User: The target is a bacterial DUF4833 domain-containing protein. Its sequence is: MTISRRGLIAATGLLVPASPSIAQDRLPPVSIRRSELTVSRSLAVARPDLPVPSDRGMLFYVQHAINKNVLVYAARQRPDGGLDPQAPVEVFWRRYDDDNGRRRELSFFERVFAFGVSARSIAPSRYSARIAGYRERDAVIEVGSDGKPRALMTSGQRTFRVVYAYAQAEDRRFIPKIHYIDIHGIDVASGEAVRERVRLDM

The starting design, a 76-residue minibinder, is: MREEIERVLARAREVLERYNRQRRGRGDNEAYNFIKKFYRELADGADDDDVDDEELRDAVRFMRRIIRYMEREMER

Predicted structure:
Amino acid sequence: MTISRRGLIAATGLLVPASPSIAQDRLPPVSIRRSELTVSRSLAVARPDLPVPSDRGMLFYVQHAINKNVLVYAARQRPDGGLDPQAPVEVFWRRYDDDNGRRRELSFFERVFAFGVSARSIAPSRYSARIAGYRERDAVIEVGSDGKPRALMTSGQRTFRVVYAYAQAEDRRFIPKIHYIDIHGIDVASGEAVRERVRLDM
Amino acid sequence: MREEIERVLARAREVLERYNRQRRGRGDNEAYNFIKKFYRELADGADDDDVDDEELRDAVRFMRRIIRYMEREMER
Repeated sequence: MTISRRGLIAATGLLVPASPSIAQDRLPPVSIRRSELTVSRSLAVARPDLPVPSDRGMLFYVQHAINKNVLVYAARQRPDGGLDPQAPVEVFWRRYDDDNGRRRELSFFERVFAFGVSARSIAPSRYSARIAGYRERDAVIEVGSDGKPRALMTSGQRTFRVVYAYAQAEDRRFIPKIHYIDIHGIDVASGEAVRERVRLDM
Repeated sequence: MREEIERVLARAREVLERYNRQRRGRGDNEAYNFIKKFYRELADGADDDDVDDEELRDAVRFMRRIIRYMEREMER
């Protein structure tokens, strides 16, 4: 039952629980997030040495600088192709670094504080997904006309289909440090590649 | 920093003890086991000369988040 936490508590430097009801002077200030959007003709591949998963229903994956393990966010589809309303999105590891790429479930704390995902219906066949460690930004989950699921995010005036993210992180004695997260996608209106760099309080 | 670390460790111990009492006979709990392990790691490593103050502050902040989570769970 208990899953060991060996250097994989990602995003912990800025992981603050949802709006704590505690007195303000008992928590440090919430870090201010800044982001920059870059547009290009093709999707950037900053780390071609890192594995890319091929799971069925994959919405996007998350790579990071610490090791080769990759998070997969995938749609759960019913036989008719629609999203499972009880759990339209799931998340799991592909452990390329230490388990030959096998699927591993998240630990309790990874699920609650970092990578876990919840979803709520916002329209027929559309869901808003929230990642536990990145609560400032929801993604819209839907199935496209081609029958393929996709995750959409909006930055400024642009809506893009998320393809993957890269976390520039470093391992430390107690908790990893995350310097920034690059979110890579395709602008749904223009077809251009976008990269949004989210800098945590640095 | 030393006083803040000592305060958060004392708080974590109180929460662990209270949680353990409330849970008598239930066996393993992932949250309890994680907090107990993280408490020990921070207590053992807080005096390490190789750990800078930024990492210690981040660890204290994280411990506070865990403590708050556990307190909310115990009040349900």

Where do they meet?

Model: The site includes a hydrophobic helical patch (target Phe108, Phe109, Val112 and Phe113) and a loop where target Arg172 and Arg173 precede Phe174 and Ile175. The binder covers both with helices 2 and 3 and their connecting loop. All structures and binding effects here are computed, so treat them as plausible estimates rather than measurements.

User: What does E41D, in helix 2, do?

Model: Predicted binding is essentially unchanged, so the starting design remains the running best. Glu41 only grazes target Phe174, while the shorter Asp41 rests against it. Binder Ile35 gains contact with target Phe109, but binder Asp58 stops packing against target Arg172, perhaps an even trade.

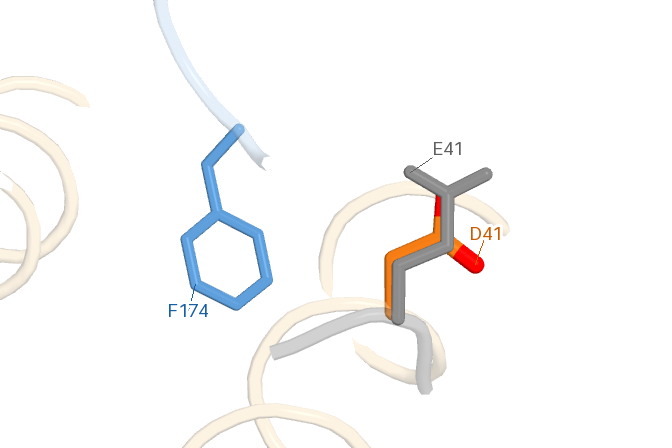
E41D beside target Phe174, with the old side chain gray, the new one orange and target residues blue. Only one of the repeated predictions is pictured each time, with dashes for its possible hydrogen bonds; a bond that most other predictions lack is treated as absent in the text.

User: What about D28N, F34I and E54P together?

Model: They are predicted to diminish binding greatly. Originally, Asp28 has no stable partner, Phe34 lies against target Phe109, and Glu54 pairs with target Lys177. The variant cannot be placed reliably. Proline may disrupt helix 3, but this round isolates no mutation.

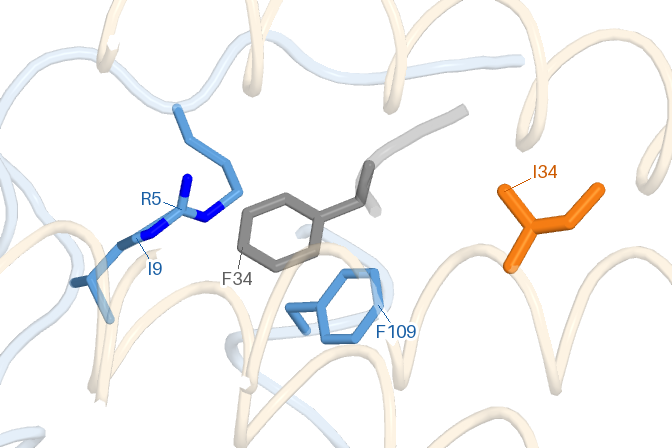
F34I overlaid on the earlier pose, near target Arg5, Ile9 and Phe109.

User: And an aromatic ring, E41F?

Model: Computed binding goes down. Unlike glutamate, the ring packs against target Leu8, Arg173 and Phe174, and the binder shifts. Despite those added contacts, an acid may be better suited beside the arginine.

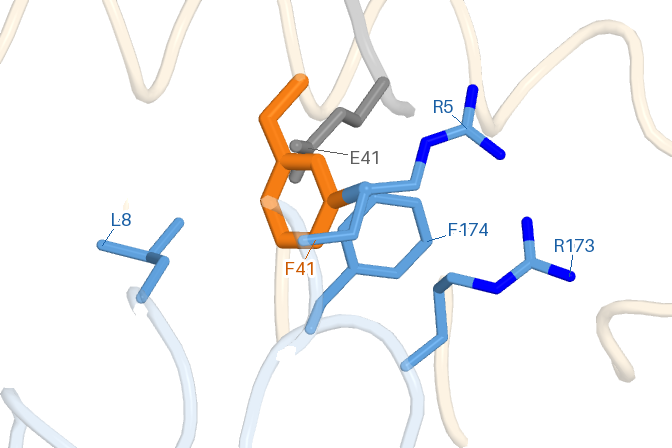
E41F with target Leu8, Arg173 and Phe174.

User: How do A31R, E55Y and R68M fare?

Model: The variant ranks far lower. In helix 3, Tyr55 still lies along the target loop but lacks Glu55's hydrogen bonds to the backbone of target Arg173 and Phe174. That loss may matter, though Arg31 also adds contact with target Phe109, and Met68 gives up a faint touch on target Arg26.

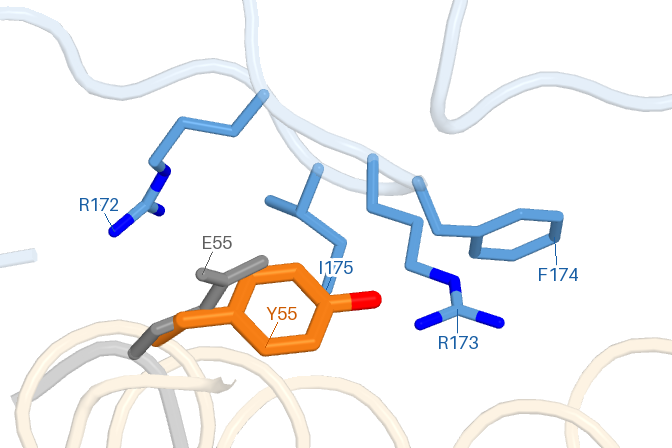
E55Y along target Arg172 to Ile175, with the old binder overlaid on the new pose.

User: What happens with G45T, in helix 2?

Model: Predicted binding is weaker. Gly45 skims target Arg173 and Phe174, whereas threonine presses on both and hydrogen-bonds to the arginine. The extra bulk may displace the binder, whose Phe38 loses target Ile175 and whose Val51 loses target Phe174.

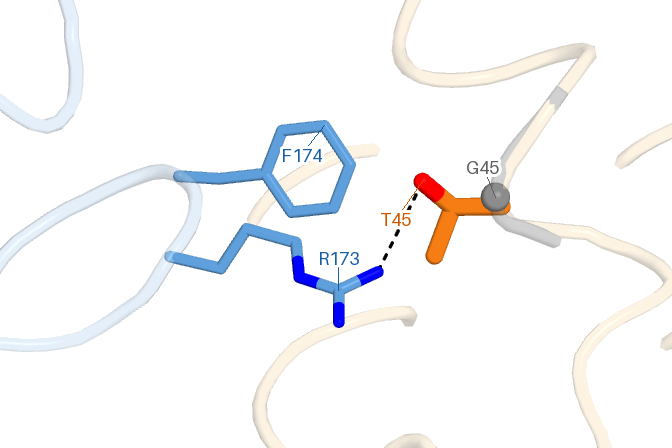
G45T beside target Arg173 and Phe174, shown in the new pose.

User: And L42Y, R68L and Y69L?

Model: Computed binding goes down sharply. Tyr42 loses leucine's contact with target Phe174, and Leu68 has no steady partner. Leu69 keeps target Phe108 and Phe113 but misses Val112. Poorer packing at both hydrophobic patches is a plausible cause.

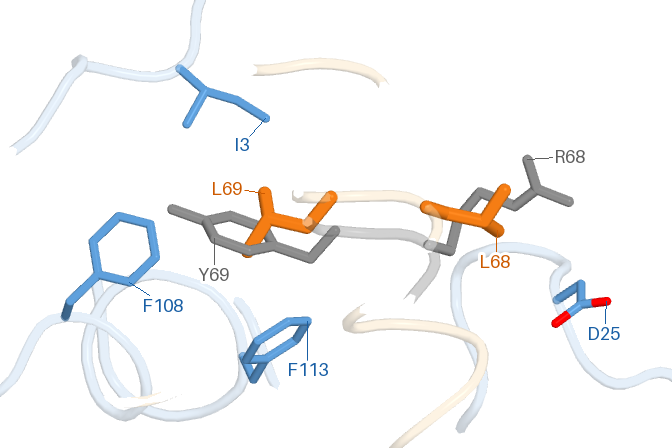
Y69L and R68L with target Asp25, Phe108 and Phe113, shown in the new pose.

User: What of E41D, L42F and D44E, all in helix 2?

Model: These are predicted to boost binding, and all three enter the running best. The pose shifts, with Phe42 taking over leucine's contact with target Phe174. Position 41 still only brushes that ring, and position 44 stays off the interface. Since E41D alone changes little, aromatic packing may explain the gain, though L42F is not isolated.

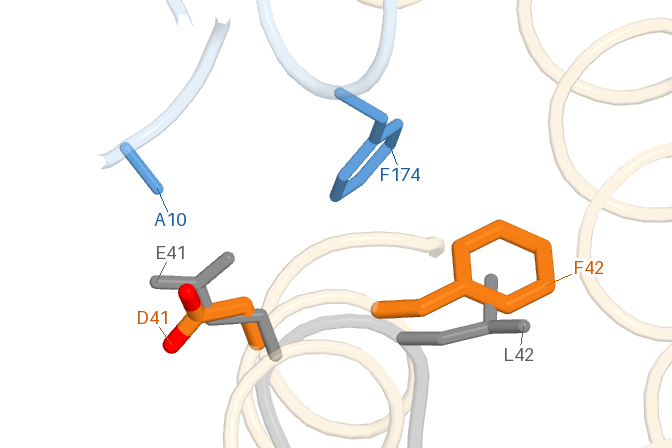
E41D and L42F with target Ala10 and Phe174.

User: On that design, what does F62Y do in helix 3?

Model: It ranks lower than the running best. Phe62 nestles among target Phe109, Phe113 and Ile175. Tyrosine trades target Phe113 for Leu14, and binder Phe38 loses target Phe174. A hydroxyl probably fits poorly in such oily surroundings.

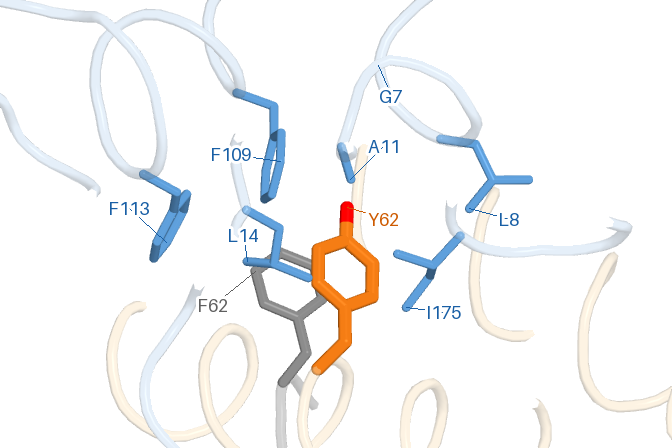
F62Y among target Leu14, Phe109, Phe113 and Ile175.

User: How about F42G, E54P and E55W?

Model: Predicted binding is much weaker. Gly42 hardly reaches target Phe174, and Pro54 loses the salt bridge to target Lys177. Trp55 hydrogen-bonds to the target backbone at Pro176 instead of Arg173 and Phe174. Any of these could contribute.

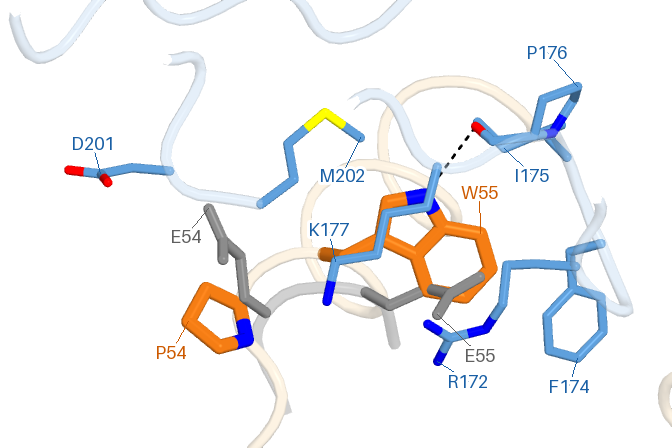
E55W and E54P near target Arg172, Pro176 and Lys177, shown in the new pose.

User: And E30K, I35A and E55D?

Model: Computed binding goes up, making this the running best. Asp55 keeps glutamate's backbone hydrogen bonds, adds the backbone of target Ile175 and forms a salt bridge with target Arg172. In helix 2, Lys30 still leans on target Phe108 but loses the hydrogen bond there and the salt bridge to target Arg111, while Ala35 lets go of target Phe108. The shorter acid may fit the loop more snugly, but the credit belongs to the set.

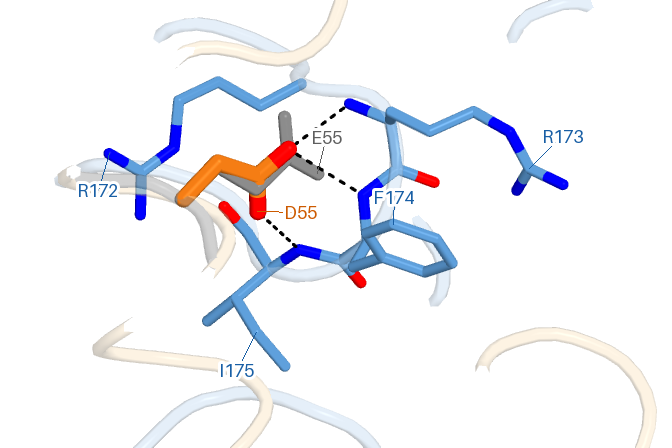
E55D along target Arg172 to Ile175, shown in the new pose.

User: What does F34G do in helix 2?

Model: Predicted binding is stronger, and the mutation joins the running best. Phe34 rests on target Phe109, which glycine scarcely reaches, and binder Asp55 loses its salt bridge to target Arg172. The contacts do not explain the gain, though removing the ring may let the binder settle differently.

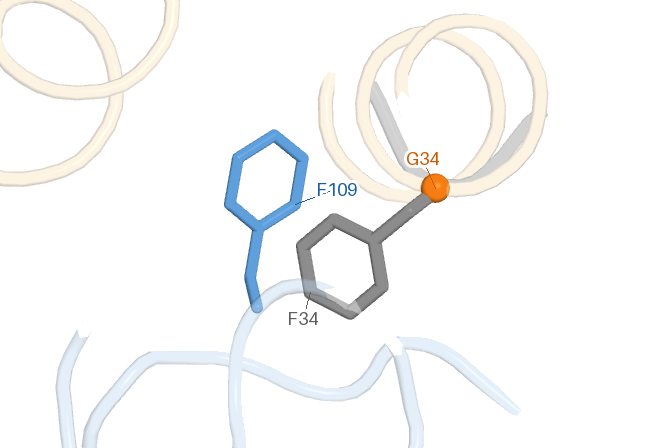
F34G beside target Phe109, shown in the new pose.

User: And R61Y, in helix 3?

Model: This mutation is predicted to diminish binding. Arg61 sits against target Ala23, while tyrosine finds no lasting partner. The binder moves, and its Asp55 loses hydrogen bonds to the backbone of target Arg173 and Phe174, a likely cost.

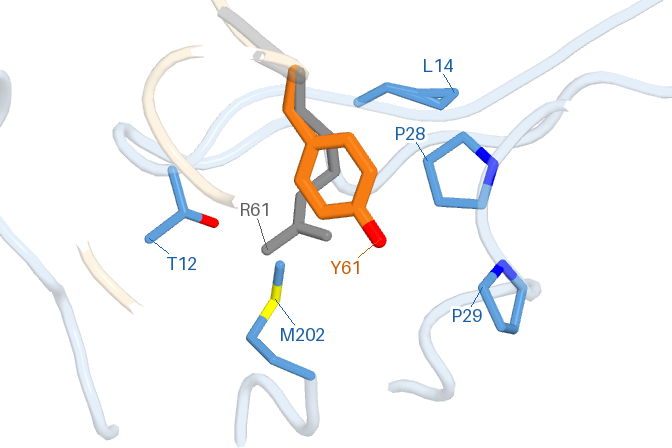
R61Y near target Leu14, Pro28 and Pro29, shown in the new pose.

User: What about R65K, a turn further along?

Model: It ranks lower. Lysine keeps the charge and the contact with target Phe113, but the pose shifts and binder Asp55 loses its hydrogen bonds to the target loop's backbone. The harm may therefore be indirect.

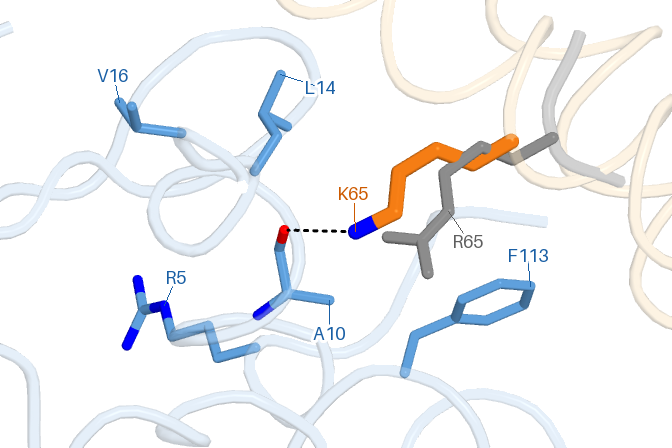
R65K with target Leu14, Val16 and Phe113.

User: How does F42Y fare?

Model: Computed binding goes down steeply. Phe42 packs against target Phe174, whereas the variant has no trustworthy placement. Tyrosine here also features in an earlier poor round, suggesting that its hydroxyl is hard to bury.

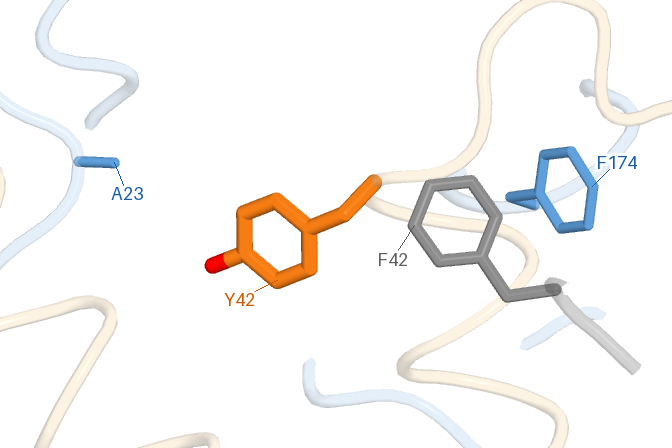
F42Y overlaid on the earlier pose, near target Ala23 and Phe174.

User: And K37D, F42L and R65M?

Model: Predicted binding holds about level, so the running best stays. Asp37 loses lysine's contacts with target Met1, and Leu42 still meets target Phe174. Met65 keeps target Phe113 and adds target Pro28 and Pro29. Gains and losses may cancel.

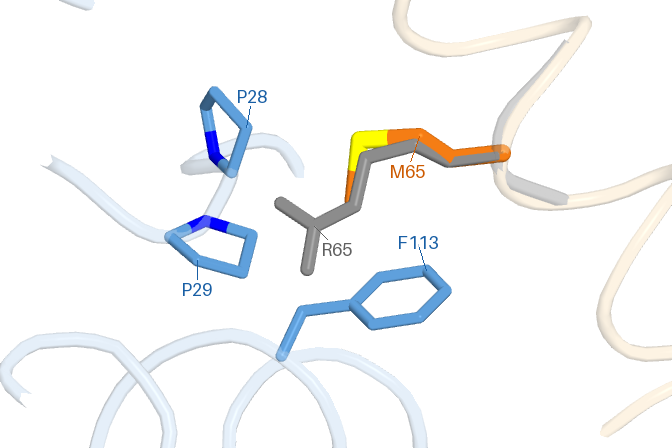
R65M with target Pro28, Pro29 and Phe113, shown in the new pose.

User: Which design is best overall?

Model: The one carrying E30K, F34G, I35A, E41D, L42F, D44E and E55D. Its predicted binding is far stronger than the starting design's, and its interface is modelled confidently. Its sequence is: MREEIERVLARAREVLERYNRQRRGRGDNKAYNGAKKFYRDFAEGADDDDVDDEDLRDAVRFMRRIIRYMEREMER

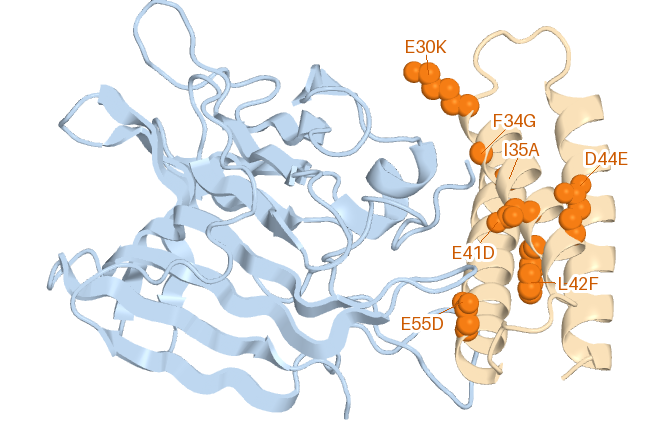
The final complex, with the target pale blue, the binder pale orange and mutated side chains as orange spheres.

User: What does this target want from a binder?

Model: The predictions favor an acid at binder position 55 that hydrogen-bonds to the target backbone from Arg173 to Ile175. Around it, binder Asp41, Asp48, Glu54 and Asp58 complement target Arg172, Arg173 and Lys177. Hydrophobic packing carries much of the rest: phenylalanine or leucine at binder position 42 meets target Phe174, binder Phe38 and Phe62 cover target Ile175, and binder Tyr69 spans the helical patch.

On the binder, they also favor glycine over phenylalanine at 34, and keeping Arg61 and Arg65 over tyrosine and lysine respectively. They disfavor tyrosine at 42 or 62, phenylalanine at 41 and threonine at 45. Proline at 54 and aromatics at 55 look risky too, although they appear only alongside other mutations. Added contacts seem worth little when they loosen the hold on the target loop.